The target is a Cupin type-2 domain-containing protein from Pseudomonadota.

Target sequence: MKHDLQSARYASDLEYEVLRLTPHAWVPNNRRLPVLVYRRALDPSRKDLGVVFEALFELNKWPPQWRDSIFDYHHFHSTAHEVLGAISGKAEVIVGGPDGVVVSLEAGDVVLLPAGTGHCLQATEGRFQVVGAYPKGQQWDIRREALSEGEMAAMEALPFPHSDPVGGREGPLLEQWI

Starting minibinder sequence: NEEEELREIVEEIIDKLLKAVRKGIIKDKERQRSVLKELFKLMLKQRFPLSDEEIEELTEDGVDKILEKLQ

Computed backbone of the complex, before any changes:
């Protein structure tokens, strides 16, 4: 029997990738919580991806706040965890520090960025836009410099909902954000 | 059993999405059915191993129930 049967079964589940980061120069990243990249979380051909992502994130306790692109300078948020749902276009995003990992995003994809995760828009194709969402009560900052010890401790203590932004109570966050 | 478990999952999804519409999370009445179908399918796929045909059928029935209760 072919190993393809195992692959086909795996492909029918929510497809996601895990990126575990360590501190990179002034960018702390999050050594406890990985970045999660969800592939084709929604059908990329839909014309209403923004409306669906906004409803989905809200339902899963990650209230959406805005639609825009990603900043083209390297930064991180020390006071909030962030999820981005790609609603149009394609992008290459540098994650984990200025010389970090390139993550490609396309319409329908989702990236979950724990607090501290460096990110920067490197390139786009088409009109790249995302929905940005955060746990209720968290207000994101923009950091482009190393954190003090107190700031680091506060960031590492940030709570998060036990609800995956895509899969709710059954999604990858529940297994990976421990 | 699996039939009872599936029935409970479907009813849970119906309840959650009905509440979402009533709370204004799903606002666009023109696209309401399409949005509900996509969310229903996603939630169902995450909770129970089903064929694409089973997912489509349960979703159509579930969304019909949601829309009926909104009347």
């Amino acid at each position: 029997m072919k190993h393809d049967l195992q692959s086909a079964r795996y492909a029918s589940d929510l497809e996601y990738e895990v990126l575990r980061l360590t501190p990179h120069a002034w960018v702390p990243n999050n050594r406890r919580l990985p970045v999660l990249v969800y592939r084709r979380a929604l059908d990329p051909s839909r014309k209403d991806l923004g409306v669906v992502f906004e409803a989905l994130f809200e339902l899963n306790k990650w209230p959406p706040q805005w639609r825009d692109s990603i900043f083209d300078y390297h930064h991180f948020h020390s006071t909030a965890h962030e999820v981005l749902g790609a609603i149009s276009g394609k992008a290459e995003v540098i994650v984990g520090g200025p010389d970090g990992v390139v993550v490609s995003l396309e319409a329908g994809d989702v990236v979950l960025l724990p607090a501290g995760t460096g990110h920067c828009l490197q390139a786009t194709e088409g009109r790249f836009q995302v929905v940005g969402a955060y746990p209720k009560g968290q207000q994101w900052d923009i950091r482009r410099e190393a954190l003090s010890e107190g700031e680091m401790a506060a960031m590492e203590a940030l709570p998060f909902p036990h609800s995956d932004p895509v899969g709710g109570r059954e999604g990858p966050l529940l297994e990976q954000w421990i | 059993n699996e039939e009872e478990e599936l029935r409970e999952i479907v009813e849970e999804i119906i309840d959650k999405l009905l509440k979402a519409v009533r709370k204004g999370i799903i606002k666009d009445k023109e696209r309401q059915r399409s949005v509900l179908k996509e969310l229903f399918k996603l939630m169902l796929k995450q909770r129970f191993p089903l064929s694409d045909e089973e997912i489509e059928e349960l979703t159509e029935d579930g969304v019909d129930k949601i829309l009926e209760k909104l009347q």

All structures and binding changes described here are computed predictions, and none has been confirmed by measurement.

Problem: What do the binder mutations A20I and I25F together do to predicted affinity?

Solution: They raise it greatly, and this mutant becomes the template, the design on which further mutations are made. In helix 1, A20 touches target L59, whereas I20 also reaches E58. In the following loop, I25 lies against target A55, E58 and L59, while F25 covers E54, A55, E58 and P64. The larger hydrophobic side chains probably bury more surface, but the binder also shifts and its K23 gains a salt bridge to target E58, so neither mutation earns sole credit.

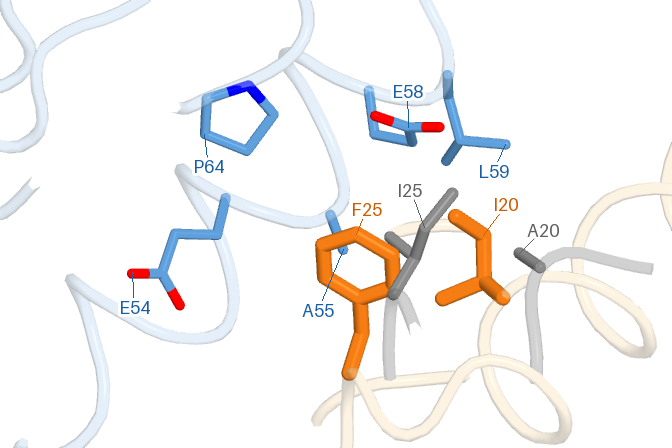
A20I and I25F, with old side chains gray, new ones orange, and target E54, A55, E58, L59 and P64 blue. Here and below, any dashes link polar atoms that lie close in one sampled model; some don't hold up in repeat predictions, and the text doesn't count them.

Problem: The R47K/E54V mutant and the template are predicted to bind about equally. True or false?

Solution: True, so the template stays. In helix 2, binder R47 rests against the like-charged target R169, while lysine finds no lasting partner; lost packing may offset relieved repulsion. Binder E54, in helix 3, only grazes target M1 and H3, and valine holds no contact.

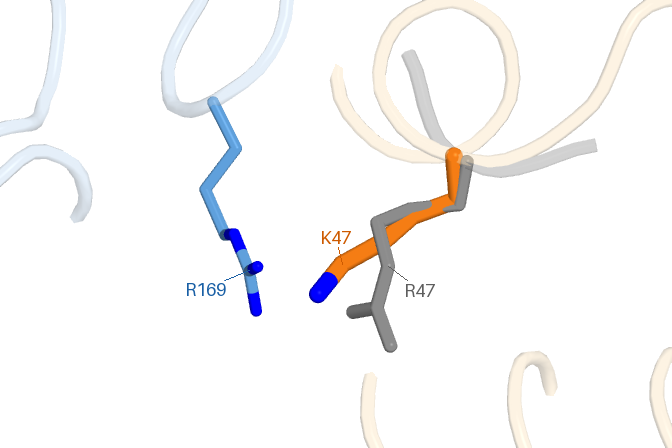
R47K beside target R169.

Problem: How is predicted binding affected by Q46N?

Solution: Hardly at all, and the template is kept. Binder Q46, in helix 2, hydrogen-bonds to the backbone of target V166 and touches G167. The shorter asparagine only brushes that loop, suggesting these contacts contribute little.

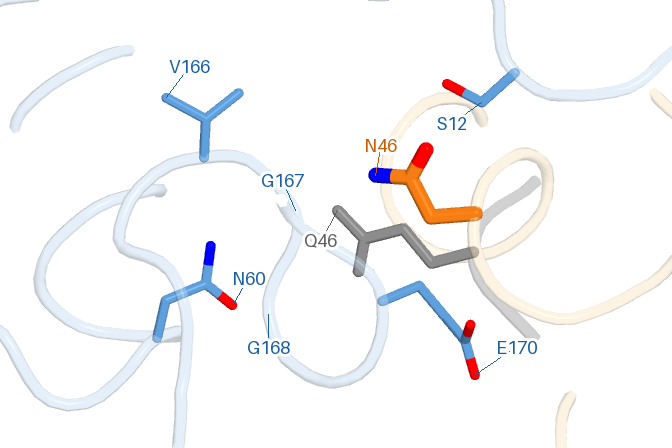
Q46N near target V166, G167, G168 and E170.

Problem: What does V35S do to predicted affinity?

Solution: It lowers it, and the mutation is dropped. Binder V35, in helix 2, sits against target V51 and V52, whereas serine hydrogen-bonds to target R46 and D48. Those bonds compete with water and probably cannot repay the lost hydrophobic packing.

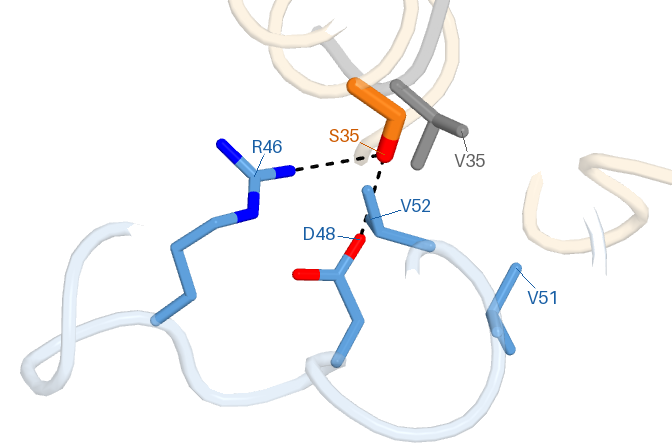
V35S among target R46, D48, V51 and V52.

Problem: The I20V/F25W mutant is predicted to bind about as well as the template. True or false?

Solution: False; it is predicted to bind far worse, so I20 and F25 stay. V20 keeps target L59 but loses E58, and W25 meets target V51 and A55, giving up E54, E58 and P64. Binder R31 also loses its salt bridge to target D48. Both new residues are hydrophobic, so shape seems to matter at one or both positions.

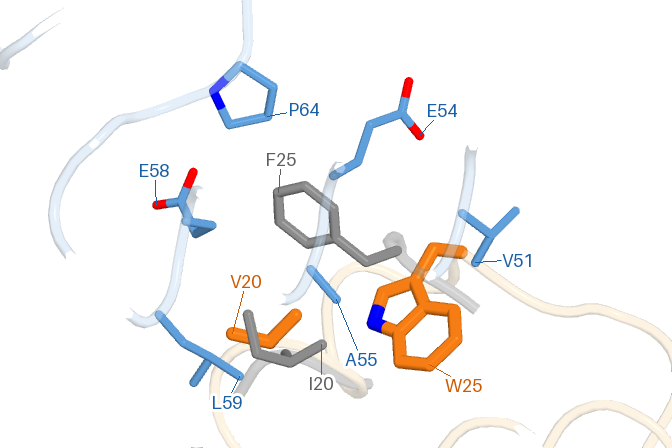
I20V and F25W with target V51, E54, A55, E58, L59 and P64.

Problem: How is modelled binding affected by F25L with R47E?

Solution: Negatively, and neither is kept. Of the target residues under F25, leucine retains only E58, and the binder shifts position. Binder E47 turns a like-charge pairing with target R169 into a salt bridge. Losing the aromatic ring plausibly outweighs that gain, though the two effects are not separated.

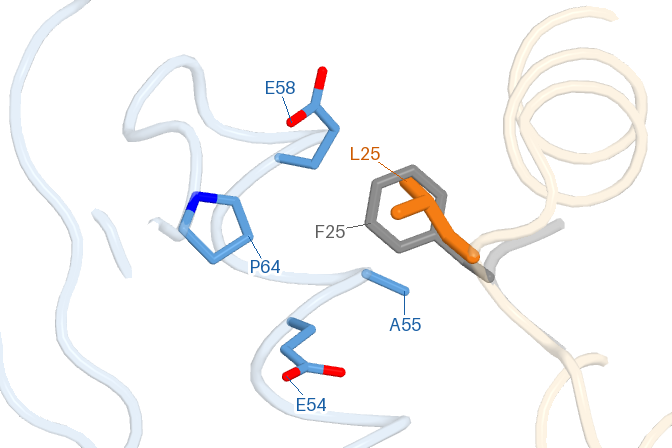
F25L with target E54, A55, E58 and P64.

Problem: What do K45F and Q46R do to predicted affinity?

Solution: They leave it about unchanged, and the template stands. In helix 2, K45 skims target S12, while F45 lies against Y10 and S12. The binder's new R46 trades target V166 and G167 for a salt bridge with D13 and packing against E170. Gains and losses may cancel, or all may be minor.

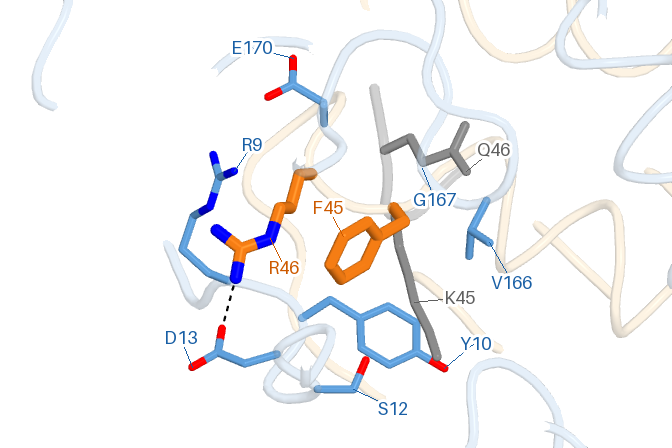
K45F and Q46R with target Y10, S12, D13, V166, G167 and E170.

Problem: The R31W mutant and the template have similar predicted affinity. True or false?

Solution: True, so R31 remains. This helix 2 arginine forms a salt bridge with target D48, whereas tryptophan spreads over target K47, D48 and V51. The added packing appears to compensate for the lost charge pair.

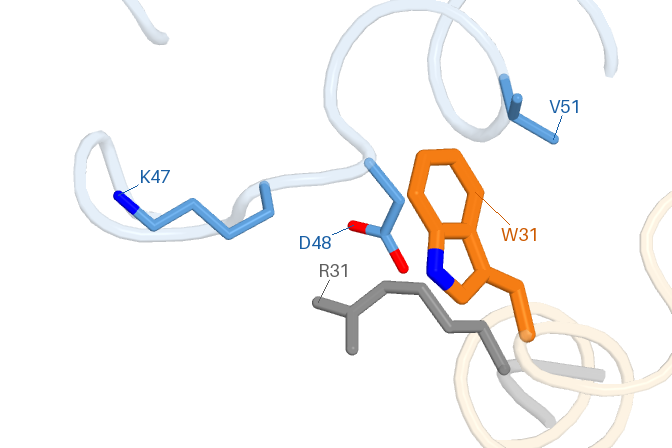
R31W with target K47, D48 and V51.

Problem: How does predicted binding respond to the binder mutation L42I?

Solution: Positively, and this mutant becomes the template. The helix 2 leucine rests on target L56, while isoleucine only lightly touches target Y10, L42, L56 and V166. Binder I20 gains contact with target A55. The branched side chain may seat the helix better, but the contacts do not clearly explain the gain.

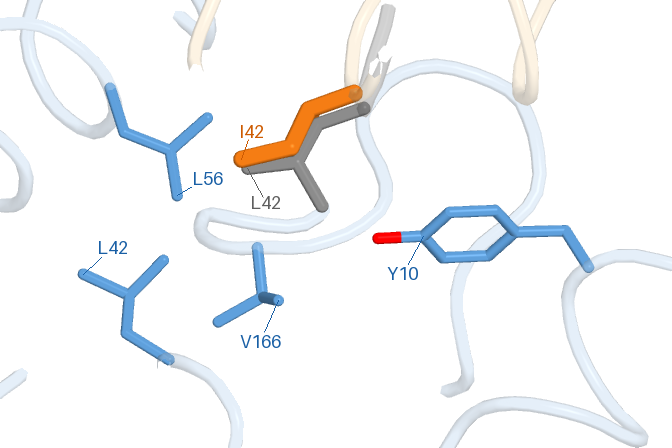
Binder L42I with target Y10, L42, L56 and V166.

Problem: What does combining V35S and Q46N do to predicted affinity?

Solution: It lowers it sharply, and the template is retained. S35 again exchanges packing against target V51 and V52 for hydrogen bonds to R46 and D48. N46 loses target Y10 and moves its hydrogen bond from the backbone of V166 to that of G167. The earlier single mutants point to V35S as the likelier cause.

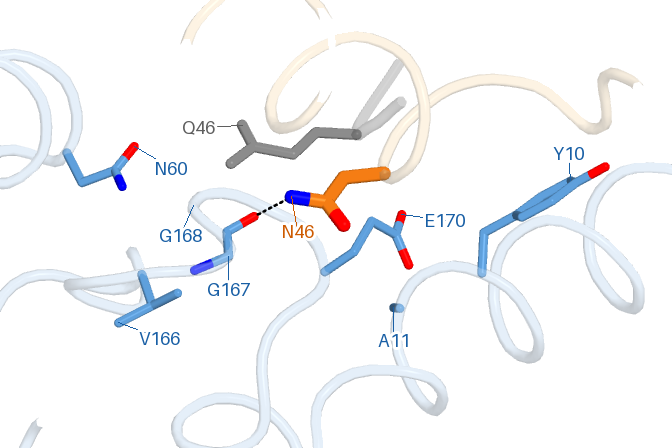
Q46N in the double mutant, with target Y10, V166, G167 and E170.

Problem: With Q46N alone, the mutant is predicted to bind about as well as the current template. True or false?

Solution: True, and Q46 stays. Asparagine again loses target Y10 and bonds to the G167 backbone in place of V166. Its tolerance here suggests that the preceding loss arises from V35S or from the combination.

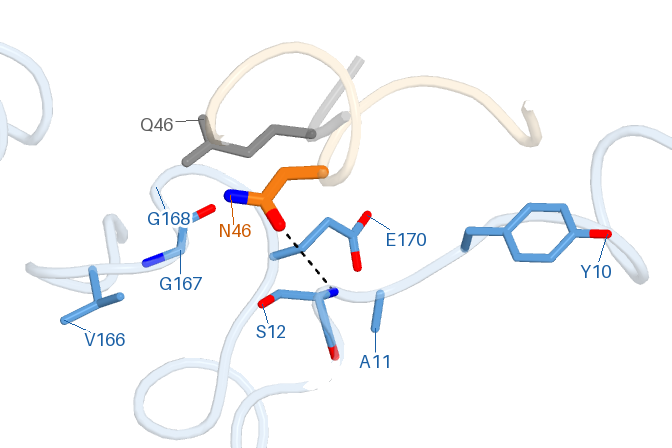
Q46N with target Y10, S12, V166 and G167.

Problem: How is computed binding affected by E60K?

Solution: It isn't, really, and the template is unchanged. Neither side chain at this helix 3 position keeps contact with the target, which probably explains why reversing the charge matters so little.

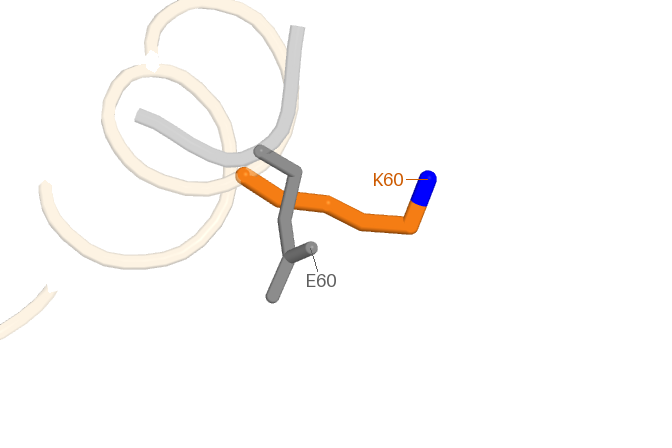
E60K, with no target residue close enough to draw.

Problem: What do V35S and M43Q together do to expected affinity?

Solution: They lower it greatly, and both are discarded. S35 gives up target V51 and V52 for a hydrogen bond to D48. Binder M43, also in helix 2, presses against target L59, whereas glutamine scarcely reaches L59 and N60. Polar residues seem ill suited to this hydrophobic surface, although the share due to M43Q is unknown.

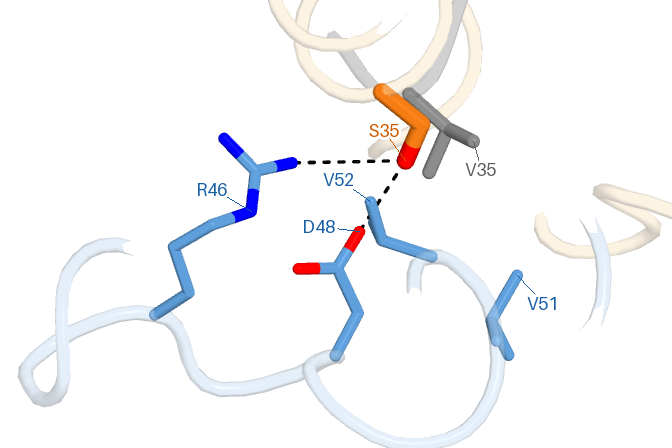
V35S in the double mutant, with target R46, D48, V51 and V52.

Problem: The S34Y mutant matches the template in predicted binding. True or false?

Solution: False; its predicted binding is far weaker, so S34 is kept. This helix 2 serine hydrogen-bonds to target R46. Tyrosine instead leans on target K47 and bonds to its backbone, while binder L17 loses target L59. The bulky ring may disturb the fit beside this target loop.

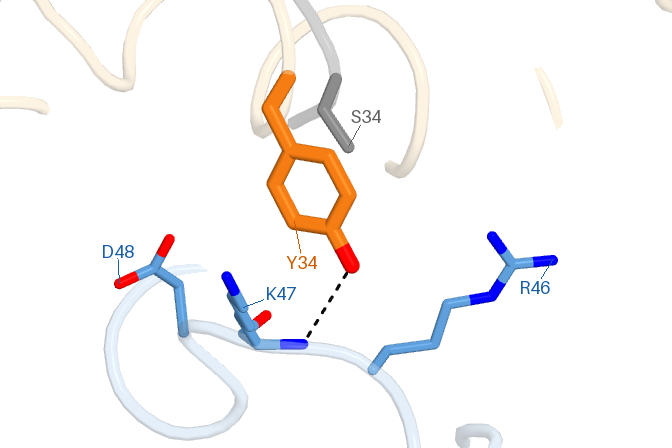
S34Y with target R46, K47 and D48.

Problem: How is predicted binding affected by E68K?

Solution: Not appreciably, so the template stays. Neither glutamate nor lysine at this helix 3 site engages the target steadily, leaving little apparent opportunity for gain or loss.

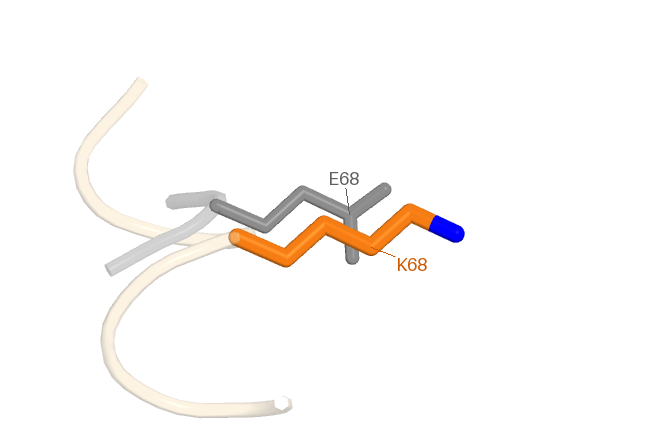
E68K, with no target residue near enough to show.

Problem: What do I26A and L39N do to predicted affinity?

Solution: They lower it greatly, and neither is adopted. In the template, loop residue I26 just grazes target V51, and L39 in helix 2 lies against target A55 and L56. The mutant cannot be placed reliably on the target, so its contacts are unknown. A polar asparagine facing that hydrophobic patch is a plausible cause, but I26A may contribute.

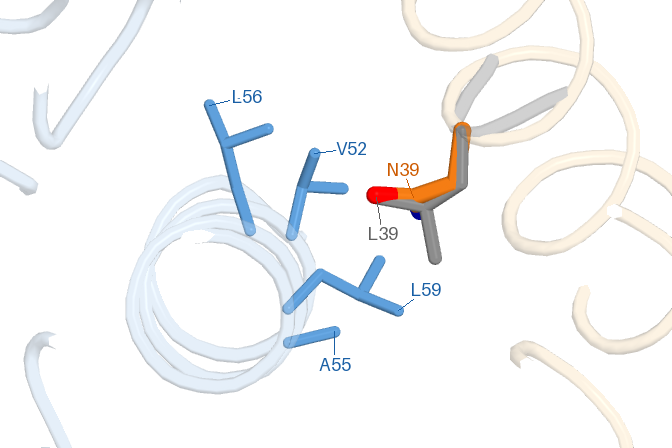
L39N, with the mutant laid onto the template's pose, beside target V52, A55, L56 and L59.

Problem: The P49I mutant and the template are expected to bind about equally. True or false?

Solution: True, and P49 remains. This loop proline touches target Q6 and R9, while isoleucine touches A8, apparently an even exchange.

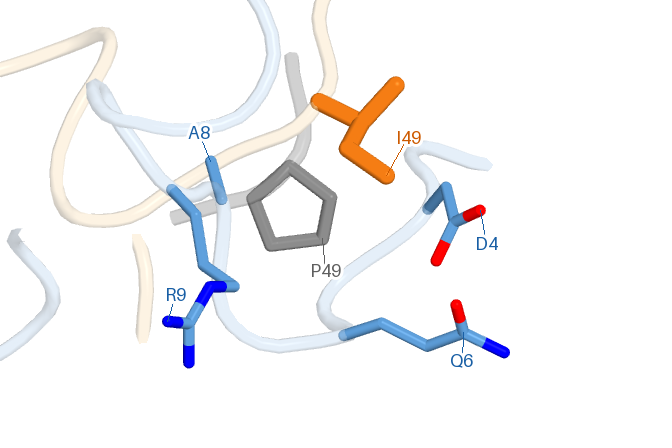
P49I with target D4, Q6, A8 and R9.

The best design carries A20I, I25F and L42I and is predicted to bind far better than the starting minibinder.

Final sequence: NEEEELREIVEEIIDKLLKIVRKGFIKDKERQRSVLKELFKIMLKQRFPLSDEEIEELTEDGVDKILEKLQ

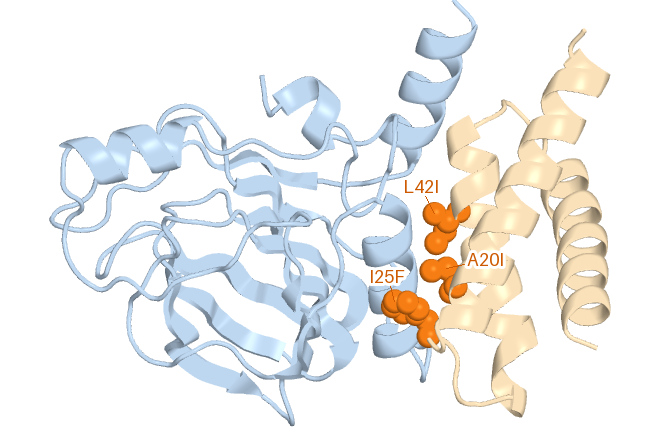
The final complex, with the target pale blue, the binder pale orange, and the A20I, I25F and L42I side chains as orange spheres.

The predictions favor a binder that covers the target helix from V51 to L59 with well-fitted hydrophobic side chains. Binder I20 and F25 are the preferred pair around target E58, V35 covers target V51 and V52, L39 meets target A55 and L56, and L17 and M43 meet target L59. Isoleucine is favored over leucine at binder position 42. Polar contacts border this patch: the binder's small S34 and acidic E38 engage target R46, while binder E12, K23 and R31 pair with target R169, E58 and D48, respectively.

The predictions disfavor serine at binder position 35 and tyrosine at 34, even though both form new hydrogen bonds. They also disfavor the double mutants that replace F25 with leucine or tryptophan, or make L39 or M43 polar. Binder positions 31, 45, 46, 47, 49, 54, 60 and 68 each accept a substitution with little predicted effect, so preserving the hydrophobic fit appears more valuable than adding contacts at its edges.